Single substitutions in an antibody Fv modelled against a bacterial YlxP-like protein

The starting design is an antibody Fv that sits against strands and neighbouring loops of a bacterial YlxP-like protein. All structures and binding outcomes described here are computed rather than measured.

Target: MVIGVLQVRLAIFEAMSLKDKRRVTRSLKDRLARHNVSVAEIDDLDHRQATTLGLAMIANDARFVQGVLMKIVDEIRAYPHASLVDYEIEML

Starting design: VH: QVQLVQSGAEVKKPGASVKVSCKAFGYTFTEHGMHWVRQAPGQGLEWVGWIIPDNGFTRYAQKFQGRVTMTRDTSISTAYMELSRLRSDDTAVYYCARQESERVSRFASWGQGTMVTVSS VL: DIQMTQSPSSVSASVGDRVTIACQASQYIRKRVNWYQQRPGKAPQLLIYAAYKLHSGVPSRFSGSGSGTDFTLTINSLQPEDFATYYCQQHRSYPFTFGGGTKLEIK

Predicted structure:
């Protein structure tokens, strides 16, 4: 059993309110859920223009998990309503 | 060959403002975050905040919120930190530091530091 | 804010000694810890990132370990150039915070 985690920090500089930020965060989380991962906002919950997302995946192949998490990073990088600030992938 | 060259030392009176510059060489300026870290004489390191040069997004430590402004000019690959309403406990060396990559926030490249002295 | 408590605040050692420096986070930060070396009058230099990974060009006598809240930097077989101040730094949450530093002095 392998567990991979991904933490991403995002800037949502076009958000004009906390509601705007949360709309972007919810949309992104819904997209990412398609990858059979658990997704949650884990920091910056009350920040108008920033969010931190945590993702986790359990499988039986570390290379596969790392590959899926890297695809998710690429998808986030291409997402037009948020800017990727940084990320970290860790295999547990 | 990444190099960060900062503006020279400043002496200021309490209540004034200071603006420190950090000119980047040897890499694509817009591809890396720029952080500011200060160190009071004989003291440890304190993170002030950072800027994403590509879009100007900033994040500041709460204790500086309202007194610090970080900007950049991408045409000359230069980042700036302005600190207003200076007090004697703002006396420190101010460093710019480049975020190495998106993958892990770490600072491998640092400017030489700018001494800012606030005295009556 | 996440506090980084670093110990000891200073240590005296001889060339060839082994030194271990500890850093404790006030919250769980997994492996989001960097270690820096600072010589007097110089900017900090990155030694270790992700708790245990050596930055390019750092000698193998330096090592880092830990996960969660408790982290260590170990220097094996001290060299004259290793006498400096060492800082841990967390990057799990803003604001990023540093330990108070450990000054390593020649005995």
């Amino acid at each position: 059993m392998v567990i991979g985690v991904l933490q991403v920090r995002l800037a949502i500089f076009e958000a004009m309110s906390l509601k705007d930020k949360r709309r972007v965060t919810r949309s992104l989380k819904d997209r990412l859920a398609r990858h059979n991962v658990s997704v949650a906002e884990i920091d910056d919950l009350d920040h108008r223009q920033a969010t931190t997302l945590g993702l986790a995946m359990i499988a039986n192949d570390a290379r596969f998990v790392q590959g899926v998490l890297m695809k998710i990073v690429d998808e986030i990088r291409a997402y037009p309503h948020a800017s990727l600030v940084d990320y970290e992938i860790e295999m547990l | 060959q990444v190099q960060l060259v900062q503006s020279g030392a400043e002496v200021k009176k309490p209540g004034a403002s200071v603006k420190v510059s950090c000119k980047a060489f040897g890499y694509t300026f817009t591809e890396h975050g720029m952080h500011w870290v200060r160190q009071a004489p004989g003291q440890g390191l304190e993170w002030v905040g950072w800027i994403i040069p590509d879009n100007g997004f900033t994040r500041y430590a709460q204790k500086f919120q309202g007194r610090v402004t970080m900007t950049r000019d991408t045409s000359i690959s230069t980042a700036y930190m302005e600190l207003s309403r200076l007090r004697s406990d703002d006396t420190a060396v101010y460093y710019c530091a480049r975020q190495e990559s998106e993958r892990v926030s770490r600072f491998a490249s640092w400017g030489q530091g700018t001494m800012v002295t606030v005295s009556s | 804010d996440i506090q980084m408590t670093q110990s000891p605040s200073s240590v005296s050692a001889s060339v060839g000694d082994r030194v271990t420096i500890a850093c404790q986070a006030s919250q769980y930060i997994r492996k989001r810890v960097n270690w820096y070396q600072q010589r007097p009058g110089k900017a900090p230099q990155l030694l270790i990132y992700a708790a245990y990974k050596l930055h390019s060009g750092v000698p193998s006598r330096f090592s880092g370990s830990g996960s969660g809240t408790d982290f260590t930097l170990t220097i094996n077989s001290l060299q004259p150039e290793d006498f400096a101040t060492y800082y841990c730094q967390q990057h799990r949450s803003y604001p990023f915070t540093f330990g108070g530093g450990t000054k390593l002095e020649i005995k």

Numbering is sequential along each chain. Heavy and light chain residues carry the prefixes H: and L:, and target residues carry none. On CDR-H2, H:Trp50, H:Asn55 and H:Phe57 cover Val85, Phe13 and Ala11, while CDR-H3 lies along Asp86 and Tyr87 and pairs H:Glu102 with Arg77. CDR-L1 offers basic side chains to Glu88 and Glu90, and CDR-L3 gathers around Arg9. Each variant is made from, and compared with, the best design so far.

(1) H:arginine 103 to lysine alters a CDR-H3 residue that rests against Tyr87. On the prediction, the substitution is a non-event for binding, and it is not kept. Lysine also rests against Tyr87, so the two long, basic side chains appear interchangeable here.

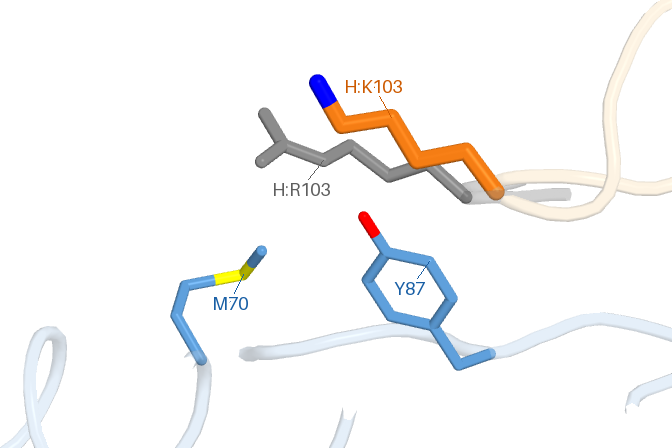
H:arginine 103 to lysine, with the old side chain in gray, the new one in orange and target residues Met70 and Tyr87 in blue. Only one of the repeated predictions is pictured each time, with dashes for its possible hydrogen bonds; only those that persist from model to model count as bonds in the text.

(2) L:arginine 92 to leucine changes a CDR-L3 residue whose backbone hydrogen-bonds to Arg9. Here the substitution raises predicted binding, and it is carried forward. The backbone bond persists, although L:Arg32 loses contact with Gln7 and L:Ser93 with Asp43. Removing a positive charge near Arg9 may account for the gain.

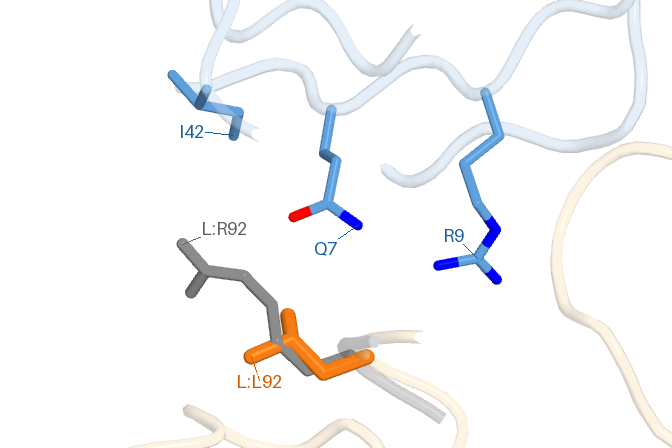
L:arginine 92 to leucine, with Gln7, Arg9 and Ile42.

(3) H:arginine 103 to glycine removes the side chain from a residue that now both leans on Tyr87 and shares a backbone hydrogen bond with it. Predicted affinity improves greatly, making this the best design so far. Glycine keeps the backbone bond, while H:Val104 adds its own to Tyr87 and settles against Glu88. H:Glu102 trades its packing and backbone pairing with Tyr87 for a different hydrogen bond to it, and L:Arg30 loses its salt bridge to Glu90. Glycine's flexibility probably lets the loop pair better with the target strand than arginine or lysine allows.

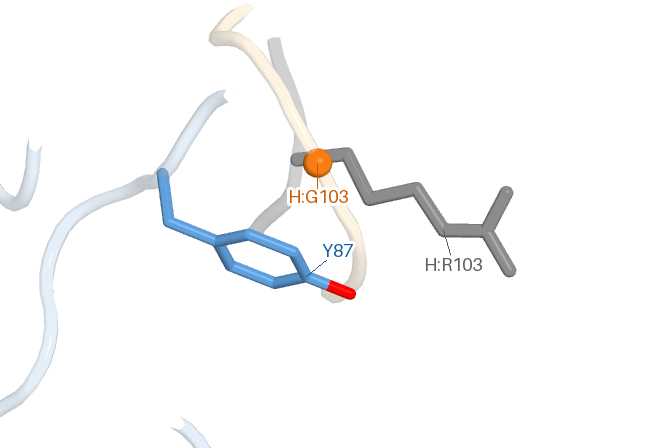
H:arginine 103 to glycine, beside Tyr87.

(4) H:glutamine 99 to valine replaces a CDR-H3 side chain that hydrogen-bonds to the backbone of Val85. The variant is predicted to engage the target far less strongly than the best design so far. It cannot be placed reliably, but valine's inability to form that bond is a plausible cause.

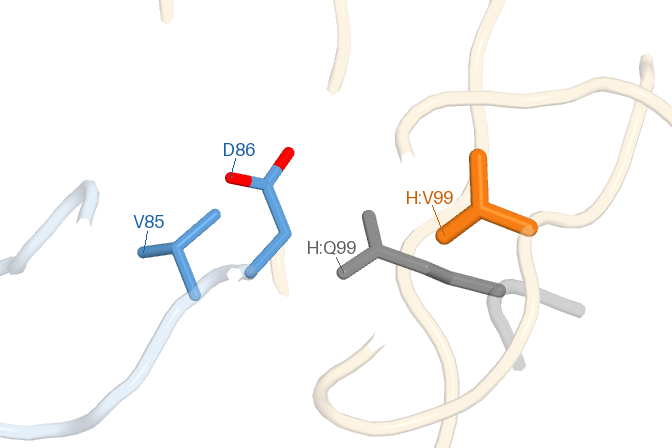
H:glutamine 99 to valine, with Val85 and Asp86.

(5) H:isoleucine 52 to leucine reshapes a CDR-H2 residue that only grazes Ala11, Ser83 and Val85. Set against the best design so far, its computed binding is far inferior. Leucine brushes Ser83 alone, while L:Arg30 regains its salt bridge to Glu90. Such small changes hardly explain the loss; isoleucine's shape may support the loop.

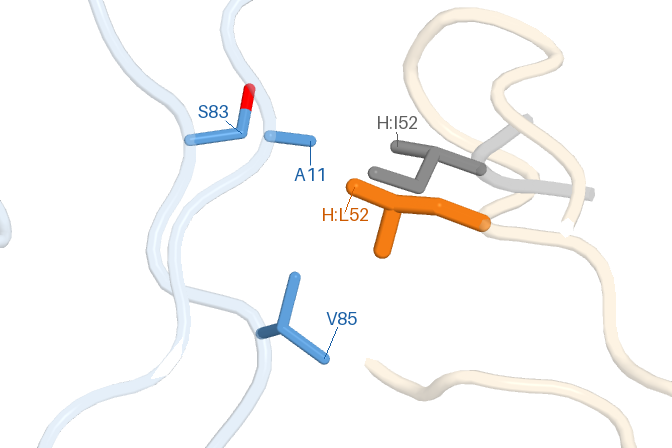
H:isoleucine 52 to leucine, with Ala11, Ser83 and Val85.

(6) H:asparagine 55 to tyrosine enlarges a CDR-H2 residue that lies against Phe13 and hydrogen-bonds to Ser83. The substitution is a large loss for predicted binding. No dependable pose emerges, and the ring may be too bulky to reproduce asparagine's fit.

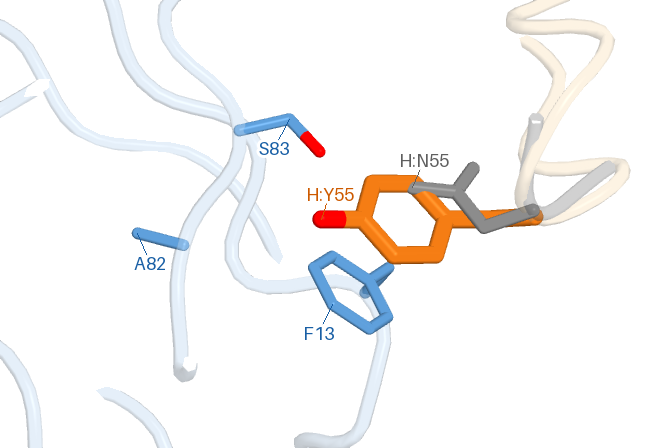
H:asparagine 55 to tyrosine, laid onto the earlier design's pose, with Phe13, Ala82 and Ser83.

(7) H:asparagine 55 to valine puts a small nonpolar side chain in place of the same contact with Phe13 and Ser83. Here the substitution sharply lowers modelled binding. Placement is again uncertain. Since valine is compact, the missing polar amide may matter as much as size.

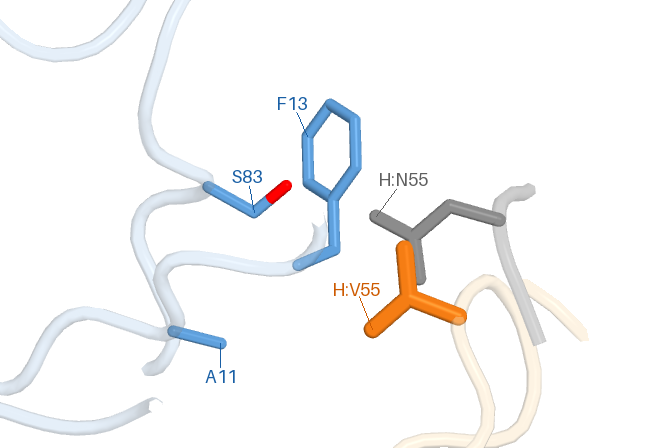
H:asparagine 55 to valine, with Ala11, Phe13 and Ser83.

(8) L:arginine 32 to histidine alters a CDR-L1 residue that forms salt bridges with Asp86 and Glu88, close to the like charge of Arg9. Predicted affinity weakens greatly. Histidine touches and hydrogen-bonds to Glu88 but makes neither salt bridge, though L:Arg30 recovers its bridge to Glu90. Attraction to the acidic pair apparently outweighs any repulsion from Arg9.

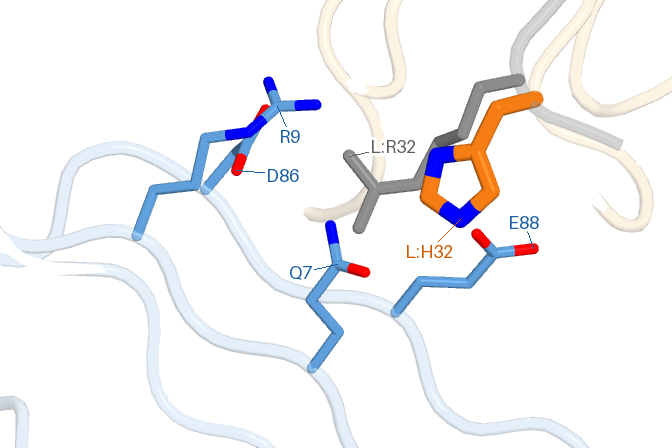
L:arginine 32 to histidine, with Gln7, Arg9, Asp86 and Glu88.

(9) L:leucine 92 to aspartate adds a negative charge where the backbone bonds to Arg9. The variant is expected to engage the target far less strongly than the best design so far. That bond survives and CDR-L1 gains contacts with Glu90 and Gln7, but CDR-H3 loses hydrogen bonds to Tyr87 and Asp86. As leucine outperforms both arginine and aspartate, the position seems to prefer an uncharged side chain.

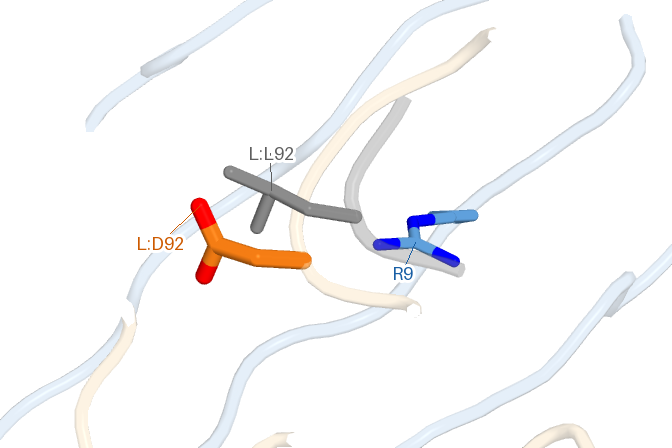
L:leucine 92 to aspartate, beside Arg9.

(10) H:isoleucine 52 to serine shrinks the residue that skims Ala11, Ser83 and Val85. Compared with the best design so far, its predicted binding proves far inferior. Serine makes no lasting contact with the target. Together with the leucine result, this suggests that both nonpolar bulk and branching pattern matter.

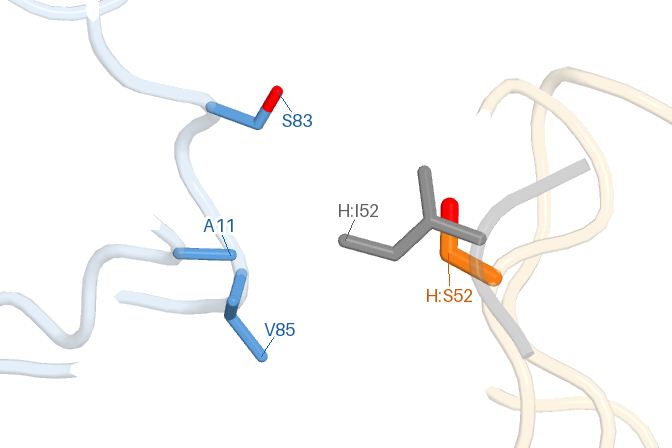
H:isoleucine 52 to serine, with Ala11, Ser83 and Val85.

(11) H:tryptophan 50 to leucine removes the CDR-H2 ring system that covers Val85. As modelled, this is a loss for binding. Leucine holds no stable contact, probably because it is too short. L:Arg32 also loses its salt bridge to Asp86, while L:Arg30 gains one to Glu90.

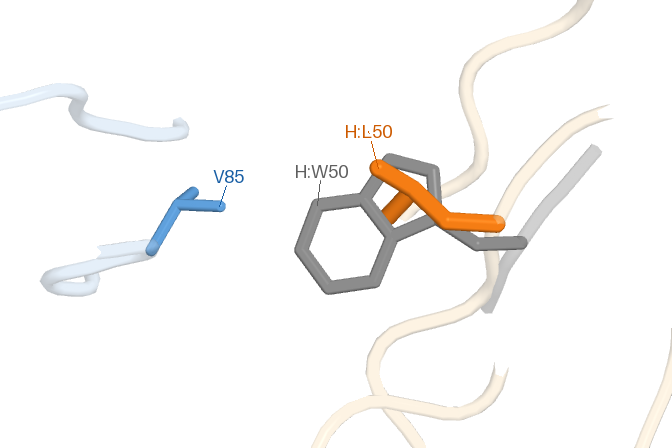
H:tryptophan 50 to leucine, beside Val85.

(12) L:arginine 32 to tyrosine puts a neutral ring in place of the charged partner of Asp86 and Glu88. Here the substitution lowers predicted binding steeply. Tyrosine touches and hydrogen-bonds to Gln7 and Glu88, L:Arg30 pairs with Glu90, and L:Tyr94 no longer rests on Arg9. As with histidine, hydrogen bonds seem a poor replacement for the positive charge.

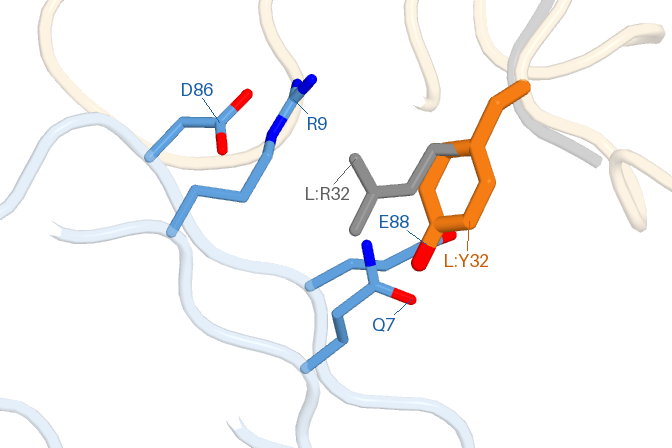
L:arginine 32 to tyrosine, with Gln7, Arg9, Asp86 and Glu88.

(13) H:asparagine 55 to isoleucine exchanges the amide that meets Phe13 and Ser83 for a branched hydrocarbon. Computed affinity weakens greatly. The complex has no trustworthy arrangement, as with tyrosine and valine, which suggests a need for asparagine's short, hydrogen-bonding side chain or for the loop shape it permits.

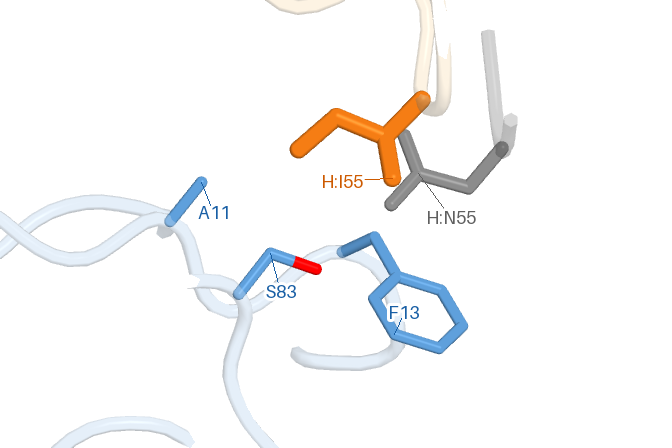
H:asparagine 55 to isoleucine, with Ala11, Phe13 and Ser83.

(14) H:glycine 33 to phenylalanine adds a ring at a CDR-H1 position with no persistent target contact. The variant is predicted to engage the target more strongly than the best design so far, and takes its place. The ring lies on Val85, taking over that contact from H:Trp50. This hydrophobic fit presumably outweighs the loss of the H:Arg59 salt bridge to Asp44 and of the L:Tyr94 contact with Arg9.

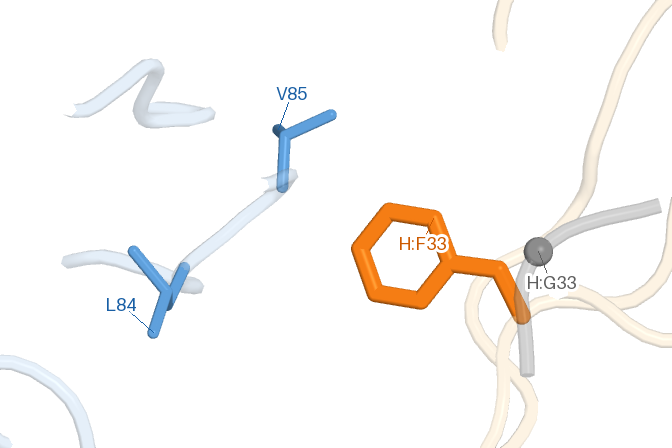
H:glycine 33 to phenylalanine, with Leu84 and Val85.

(15) H:phenylalanine 57 to leucine replaces a CDR-H2 ring that spans Ala11, Phe13 and Gln49. Set against the best design so far, its modelled binding is far inferior. Leucine reaches only Phe13, although H:Arg59 pairs with Asp44 again. A broad, flat side chain probably covers this patch better.

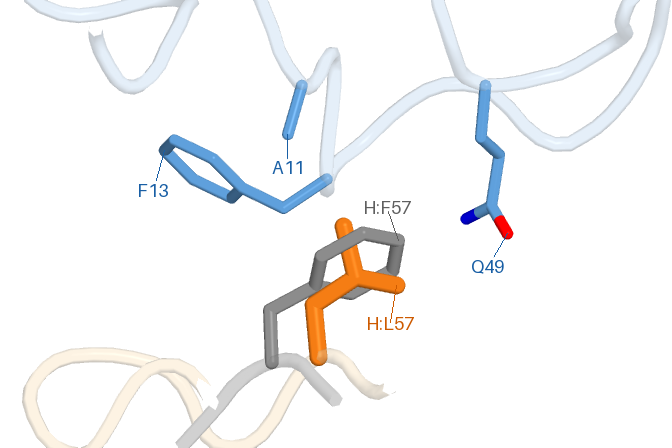
H:phenylalanine 57 to leucine, with Ala11, Phe13 and Gln49.

(16) L:serine 93 to tryptophan enlarges a CDR-L3 residue in faint contact with Arg9. The substitution is a large loss for predicted binding. Tryptophan meets Arg9, Ala11, His47 and Ala50, but H:Asn55 comes away from Phe13 and L:Arg30 loses a salt bridge to Glu88. The ring may win its contacts by shifting the rest of the interface.

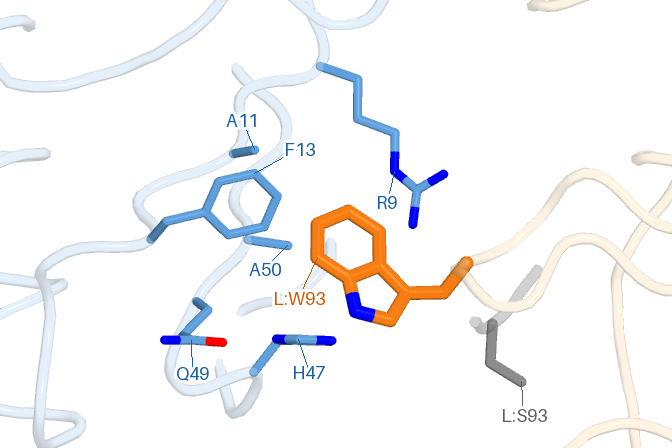
L:serine 93 to tryptophan, with the old binder laid onto the new pose, near Arg9, Ala11, Phe13, His47, Gln49 and Ala50.

The best design overall is variant 14, which combines L:Leu92, H:Gly103 and H:Phe33. Its predicted binding is far better than that of the starting design, and its interface is modelled with confidence.

Final design: VH: QVQLVQSGAEVKKPGASVKVSCKAFGYTFTEHFMHWVRQAPGQGLEWVGWIIPDNGFTRYAQKFQGRVTMTRDTSISTAYMELSRLRSDDTAVYYCARQESEGVSRFASWGQGTMVTVSS VL: DIQMTQSPSSVSASVGDRVTIACQASQYIRKRVNWYQQRPGKAPQLLIYAAYKLHSGVPSRFSGSGSGTDFTLTINSLQPEDFATYYCQQHLSYPFTFGGGTKLEIK

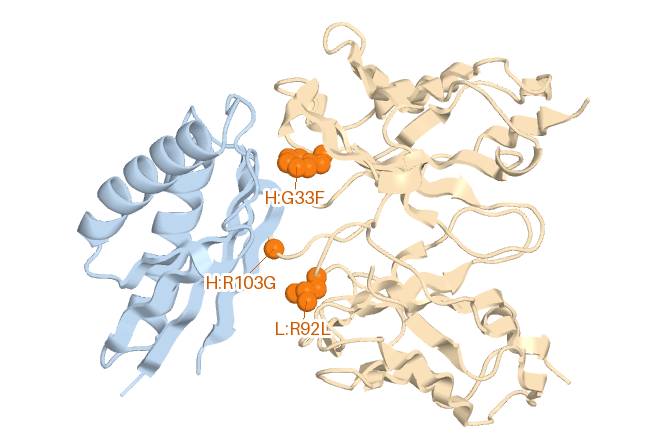
The whole final complex, with the target in pale blue, the binder in pale orange and the side chains that differ from the start as orange spheres.

Against this target, the predictions favor a CDR-H3 that hydrogen-bonds along the strand from Val85 to Tyr87, with glutamine at H:99, glycine at H:103 and H:Glu102 paired with Arg77. They favor aromatic cover of the nonpolar surface, with H:Phe33 over Val85 and H:Phe57 over Ala11 and Phe13, alongside isoleucine at H:52 and asparagine at H:55 for Ser83. Tryptophan is preferred to leucine at H:50, though that comparison lacks H:Phe33. In the light chain, they favor arginine at L:32 facing Glu88, and uncharged leucine at L:92, whose backbone holds Arg9. They disfavor long basic side chains at H:103, charge at L:92, a large ring at L:93, and the exchange of well-placed amides or the L:32 charge for hydrophobic or aromatic bulk.